The target was a cupin from the Terrabacteria group, with the sequence: MIARLALERSPERSLRDAGLNPQRWSAGPHAVFAPHSHAHNKRLFVLRGRIRFNDEWLEAPDGIRIPAGFEHSAVAGDHGVECIEAFEERR

The starting nanobody, numbered sequentially along its chain, was: QVQLQESGGGLVQPGGSLRLSCAASGSTSSIYARGWYRQAPGKQRELVAAIFLTGSINYADSVKGRFTISRDNAKNTVYLQMNSLKPEDTAVYYCTAYDAEDHELYWGQGTQVTVSS

Predicted starting complex, target first:
Amino acid sequence: MIARLALERSPERSLRDAGLNPQRWSAGPHAVFAPHSHAHNKRLFVLRGRIRFNDEWLEAPDGIRIPAGFEHSAVAGDHGVECIEAFEERR
Amino acid sequence: QVQLQESGGGLVQPGGSLRLSCAASGSTSSIYARGWYRQAPGKQRELVAAIFLTGSINYADSVKGRFTISRDNAKNTVYLQMNSLKPEDTAVYYCTAYDAEDHELYWGQGTQVTVSS
Repeated sequence: MIARLALERSPERSLRDAGLNPQRWSAGPHAVFAPHSHAHNKRLFVLRGRIRFNDEWLEAPDGIRIPAGFEHSAVAGDHGVECIEAFEERR
Repeated sequence: QVQLQESGGGLVQPGGSLRLSCAASGSTSSIYARGWYRQAPGKQRELVAAIFLTGSINYADSVKGRFTISRDNAKNTVYLQMNSLKPEDTAVYYCTAYDAEDHELYWGQGTQVTVSS
């Protein structure tokens, strides 16, 4: 189950304060991310624009945690999206 | 960068109402979300309400049905209407703004809300 994350500061600082190694990426309008899963938990924040994960739209600065093994797909919004994410090494 | 100024805090009886305001000035063209957080003594800050660029709204479960966030884009101001106030709503309330250009969440200085009989 995807869970929402609270934000106190910048998304990057939030991930680094948790001891994670964040990476930024972007995608163009309507970009499609085929269904997949990851071996590790992943945290992600939207930095700009919006993206739909499965059935939930995220708008900057929304953040989520995707559990290990959880299948998800995504579609970028009309103006694309910029995200920052990090994998949890032990969960 | 953006500057935020809260107003409207104070002392109120249980069951009463207050309306908080947060005026934004400075660099506001890249603000994607506005919100309210609160912090009670000895507690962590918690999100109370957020309103996004699209008009989408999110509330903490503890305030749903009692609090309403709204905005006036012409005045660059967001409001928090707080009804049916309870002693557990006592906290410093902070307004926030997220700037998508520098990816930072900016905070006002806070306004005290005290709900006491």

All structures and binding effects described here were computed, and none was measured.

Y32R, in CDR1 of the starting design, was computed to be unfavorable. The tyrosine had hydrogen-bonded to target R48 and rested against R48 and A60. The variant could not be placed reliably, but an arginine here would plausibly be repelled by target R48. The starting design remained the template.

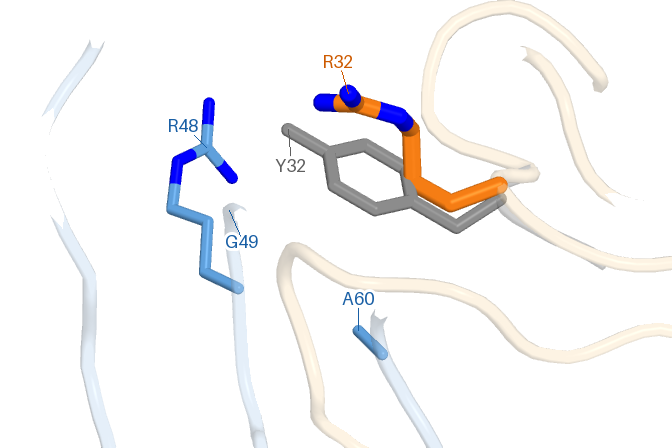
Y32R near target R48, G49 and A60, with the old side chain in gray, the new one in orange and target residues in blue. The close-ups each come from a single predicted structure, whose polar contacts are dashed; only those that persist from model to model count as bonds in the text.

S56G+Y98L+E104D was predicted to be very harmful. Binder S56 had hydrogen-bonded to target E59, while binder E104 only grazed target S10. Y98, in CDR3, had bonded to the backbone of target L47 and lain against L47, A60 and P61. No dependable pose emerged, though neither glycine nor leucine could supply the original hydroxyl groups.

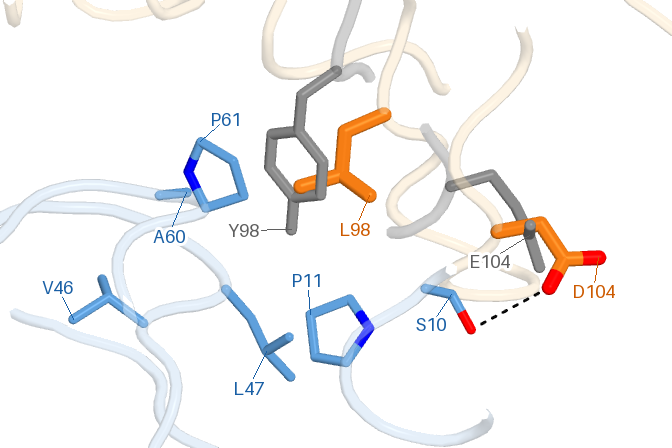
Y98L and E104D near target S10, L47, A60 and P61.

T54I+S56F+L105F was computed to be strongly unfavorable, leaving the binding mode uncertain. Two CDR2 residues that had hydrogen-bonded to target E59 became hydrophobic, which probably suited the carboxylate poorly. In CDR3, a bulkier ring also replaced the leucine that lay along target L7, E8 and R9.

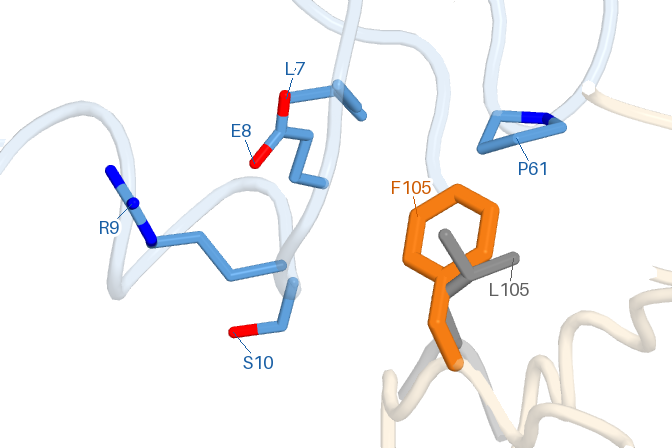
L105F beside target L7, E8, R9 and S10.

The prediction for Y32Q+Y98H+A100V was also very harmful. It replaced both tyrosines that had covered target L47, R48, A60 and P61, and added a branched side chain where the binder backbone had bonded to target R48. Without a credible pose, the loss could not be traced to any one contact.

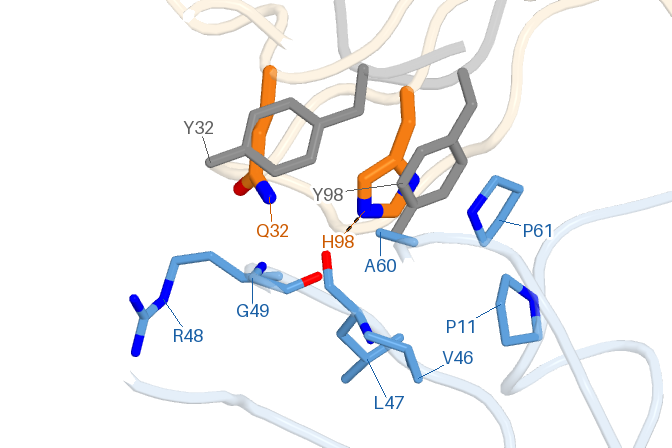
Y98H and Y32Q with target L47, R48, A60 and P61.

F52L+A100D+E104D came out as highly unfavorable in the computation, with no settled placement. F52, in CDR2, had lain across target E59, P61 and D62, a surface that leucine might cover less well. The aspartate at binder position 100 could in principle pair with target R48, but any such benefit was outweighed.

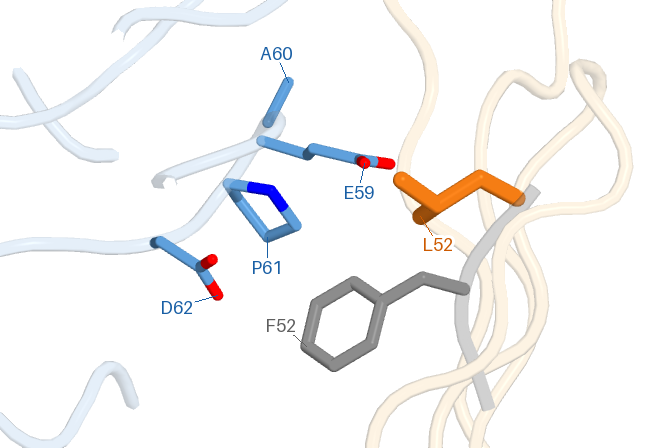
F52L against target E59, A60, P61 and D62.

Y32F+E101A+L105S was predicted to be severely harmful. It removed the hydroxyl available to target R48, an acid at the edge of that same arginine, and the leucine contacting target L7 through R9. Any of these losses could have mattered, and the new contacts could not be established.

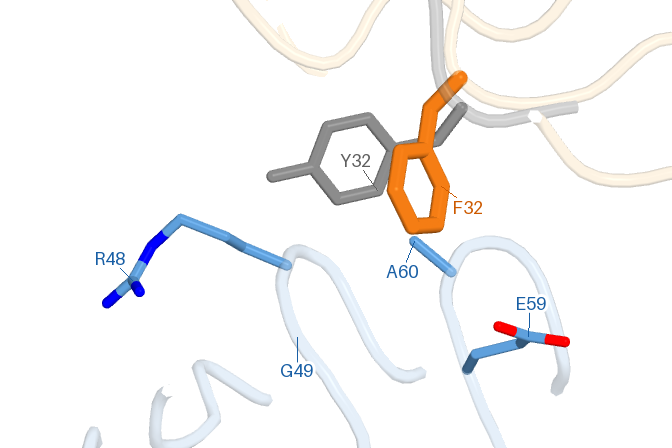
Y32F near target R48, G49, E59 and A60.

S56T+Y98Q+A100S was computed to be very unfavorable and gave no trustworthy pose. Threonine kept a hydroxyl for target E59, and serine could still offer a backbone bond to target R48. Losing the binder's Y98 ring was chemically the largest change, although this variant did not isolate it.

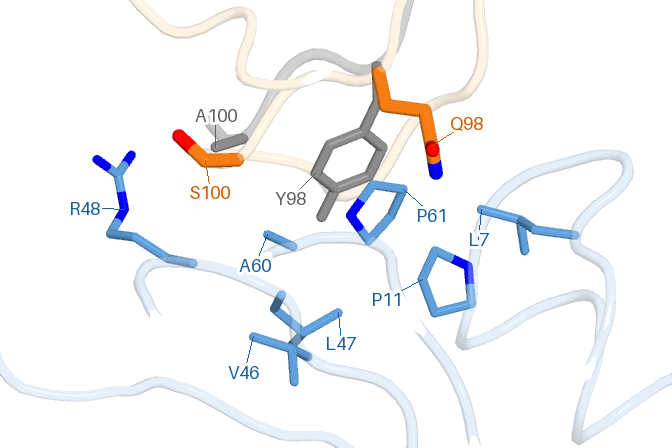
Y98Q and A100S laid onto the template's pose, near target L47, R48, A60 and P61.

For Y32D+E104T+L105Y, the predicted effect was strongly harmful. Aspartate offered a charge complementary to target R48 but gave up the ring that had touched R48 and A60, while tyrosine added bulk beside target L7 through R9. The complex was too uncertain to separate these effects.

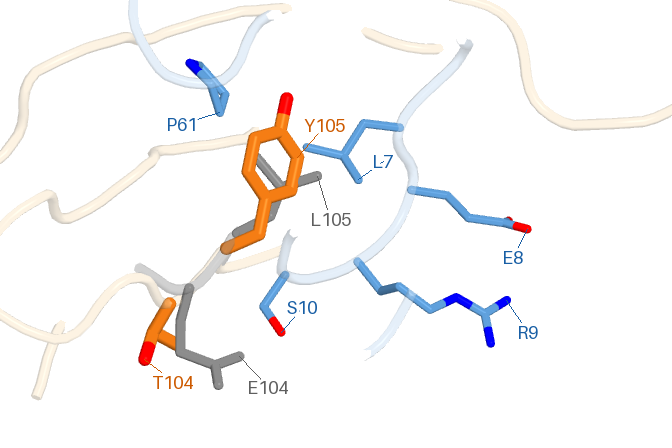
L105Y and E104T beside target L7, E8, R9 and S10.

L105D alone was computed to be highly unfavorable. The leucine had fitted against target L7, E8 and R9. Although the aspartate's contacts were unresolved, a short, charged side chain would be expected to lose that nonpolar contact and might repel target E8.

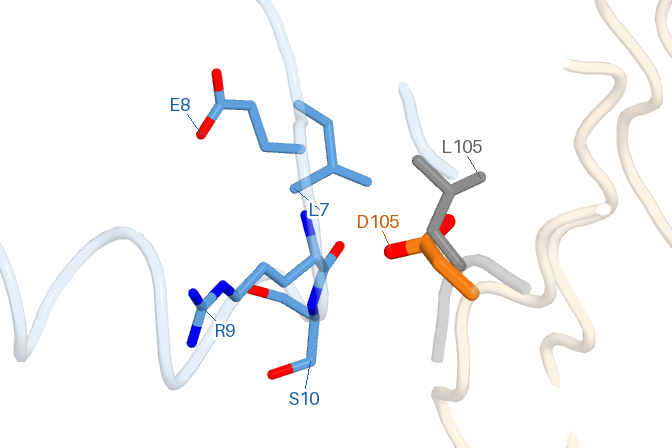
L105D laid onto the template's pose, beside target L7 through S10.

The single mutation Y98T was predicted to be very harmful. No reliable pose was found, but threonine was probably too short to span target L47, A60 and P61 or to reach the L47 backbone. A hydroxyl without the ring evidently did not suffice.

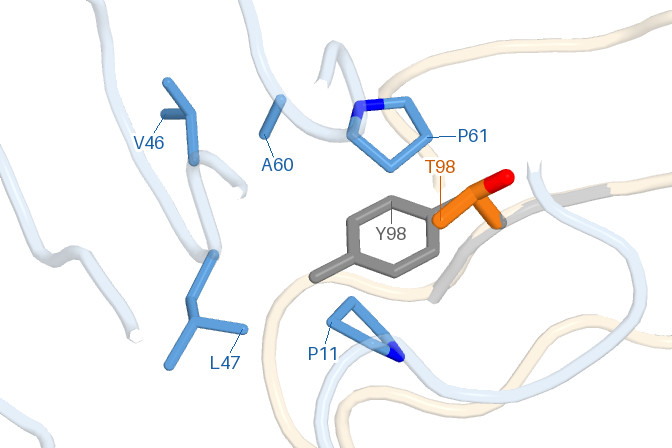
Y98T laid onto the template's pose, near target L47, A60 and P61.

F52W+S56P+L105Y was computed to be strongly unfavorable, again without a clear binding mode. It enlarged two side chains already in contact with the target and replaced a hydrogen-bond partner of target E59 with proline, which could also have distorted CDR2.

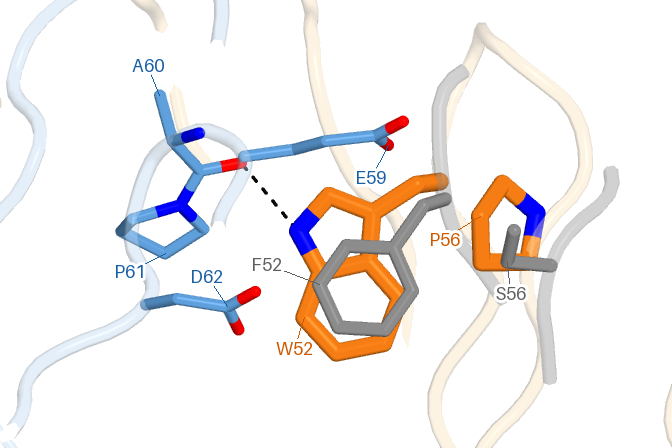
F52W and S56P near target E59, A60, P61 and D62.

S56R was predicted to be very helpful. Where serine had made a hydrogen bond to target E59, arginine formed salt bridges with both E59 and D62. Matching this acidic patch apparently outweighed the nearby positive charge of target R4. Elsewhere, binder E101 gained a salt bridge to target R48, binder A33 met target P61, and the backbone of binder T54 bonded to target E59, while framework W107 lost its bond to the target E8 backbone. This variant became the template.

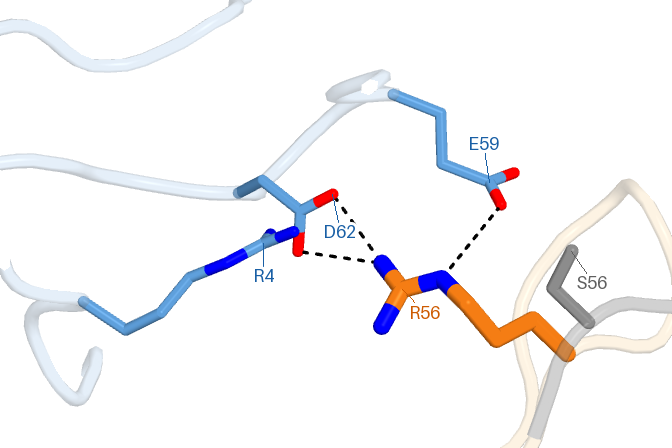
S56R with target R4, E59 and D62.

On that template, L53F+R56E+A100Y was computed to be very unfavorable. Glutamate at binder position 56 found a salt bridge with target R50, but surrendered those with E59 and D62 and sat close to the like charge of E59. This reversal probably contributed to the loss. Binder F53 made no consistent contact, and binder Y100 touched target R48 without the former backbone hydrogen bond.

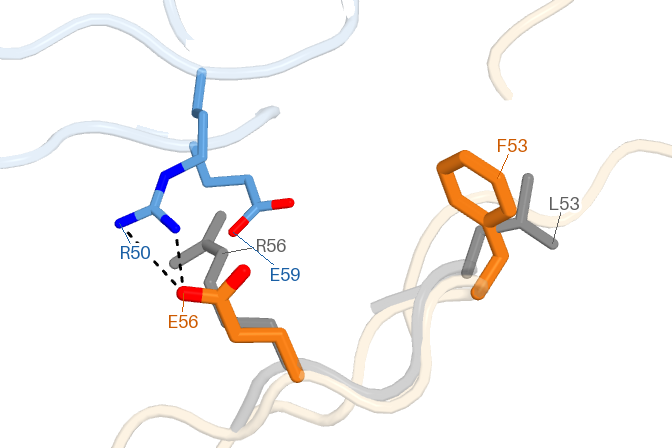
R56E and L53F near target R50 and E59, with the template laid onto the variant's pose.

A100E by itself was predicted to be harmful. Alanine had rested against target R48 and bonded to it through the backbone, whereas glutamate only brushed target L47, R48 and G49. Binder Y32 also shifted from target R48 to E59, so a looser hold on R48 may explain the result.

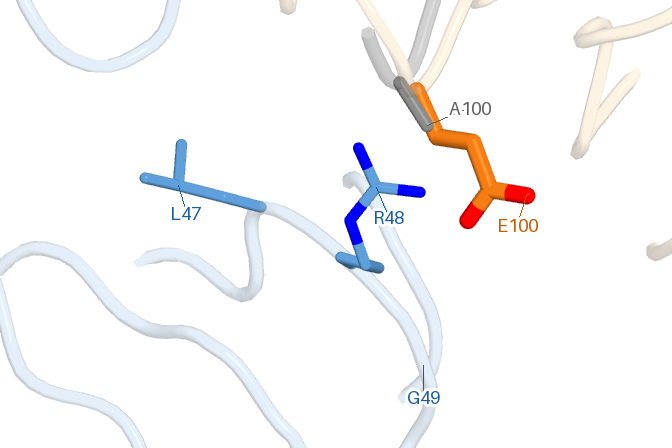
A100E beside target L47, R48 and G49.

F52Y+A100E+E104Q was computed to be favorable and was carried forward. Binder Y52 kept a ring against target E59 and added a hydrogen bond to D62. This time binder E100 lay against target R48 and bonded to the backbone of G49, while binder Q104 stayed peripheral. Binder Y32 again moved from target R48 toward E59. Since A100E alone had been unfavorable, the gain presumably depended on one or both accompanying mutations.

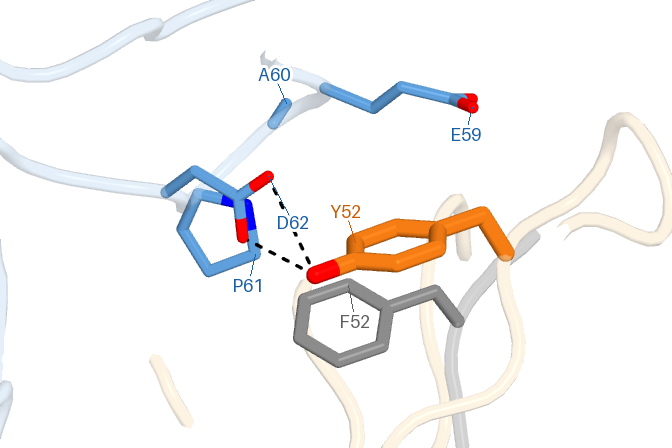
F52Y against target E59, A60, P61 and D62.

Y52I, made on the new template, was predicted to be severely harmful. The tyrosine had contacted target E59, A60 and D62, but isoleucine scarcely reached E59, and neighboring binder T54 lost its hydrogen bond to that residue. The site appeared to need the reach and flat face of a ring.

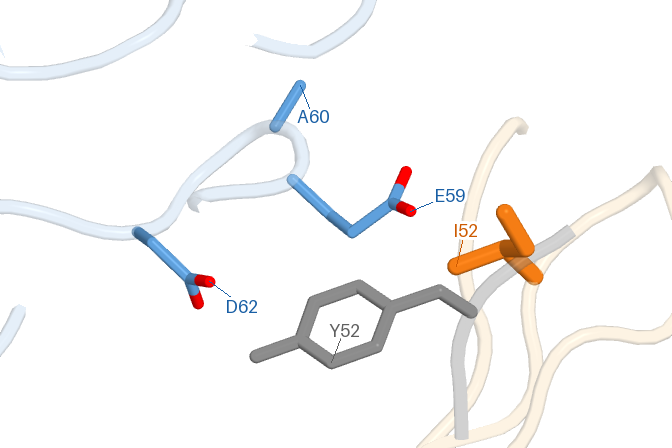
Y52I near target E59, A60 and D62.

The computed effect of Y32L+H103T+L105V was strongly unfavorable. Binder L32 lost the tyrosine's hydrogen bond to target E59 and hardly touched the surface. Binder T103 stayed against target L47 but lacked the histidine's bond to target R24. Binder V105 retained contact with target L7, without the leucine's backbone bond to target R9. Each smaller residue thus gave up a hydrogen bond, and the cost may have been shared.

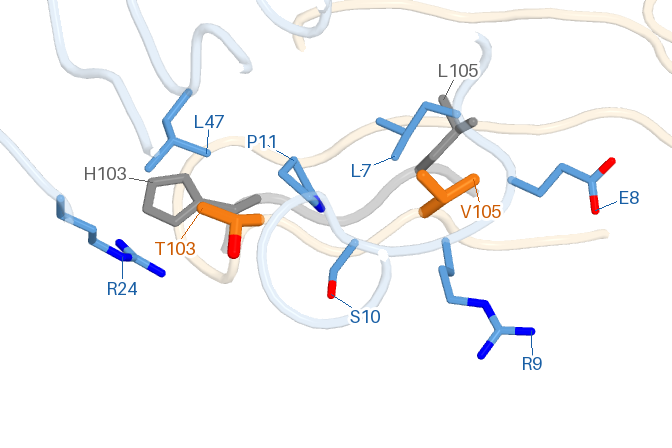
H103T and L105V with target L7, E8, R9, R24 and L47.

A33M+L53S+H103F was predicted to be helpful and was retained. Methionine in CDR1 settled against target P61, which alanine had only skimmed in the template. Phenylalanine in CDR3 exchanged the hydrogen bond to target R24 for broader contact with R24, L47 and R48, while binder position 53 had no consistent contact before or after. Binder E100 gained a backbone bond to target R48, and binder Y52 lost its bond to target D62. Fuller packing was a likely source of the gain, although none of these mutations was tested alone.

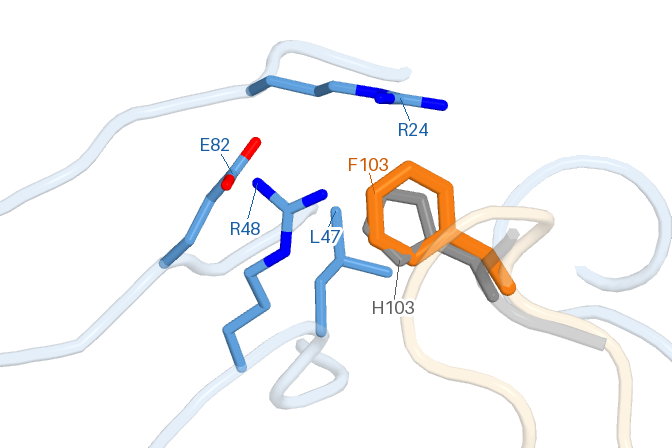
H103F among target R24, L47, R48 and E82.

The best design overall carried A33M+F52Y+L53S+S56R+A100E+H103F+E104Q and was computed to be far more favorable than the start, with a confidently modelled interface. Its sequence was: QVQLQESGGGLVQPGGSLRLSCAASGSTSSIYMRGWYRQAPGKQRELVAAIYSTGRINYADSVKGRFTISRDNAKNTVYLQMNSLKPEDTAVYYCTAYDEEDFQLYWGQGTQVTVSS

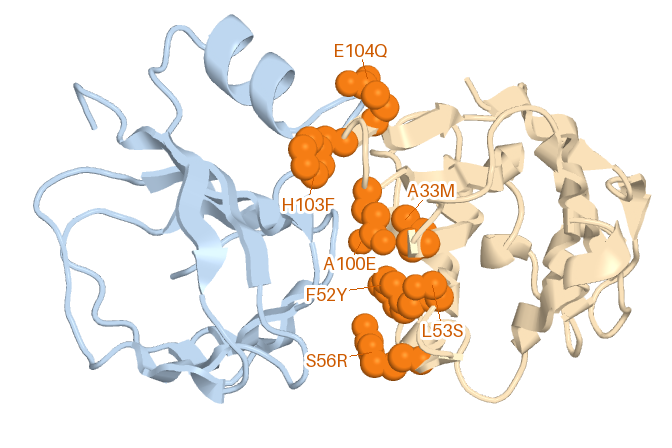
The whole final complex, with the target in pale blue, the binder in pale orange and side chains that differ from the start as orange spheres.

Taken together, the predictions favored a binder with tyrosine at 98, covering target L47, A60 and P61 and bonding to the L47 backbone, and leucine at 105 along the target's L7 to R9 loop. Around target E59, they favored arginine at binder position 56, the clearest single gain, and tyrosines at 32 and 52. Methionine at binder position 33 against target P61 and phenylalanine at 103 against target R24, L47 and R48 were supported only in combination. In the final model, binder E101 and the backbone of binder position 100 held target R48, and framework W107 bonded to the target E8 backbone.

The predictions argued against arginine at binder position 32, aspartate at 105, smaller nonaromatic residues at 52 or 98, and glutamate introduced alone at 100. An acid at 56 and larger rings at 105 appeared only in unfavorable combinations, so the case against them was less direct.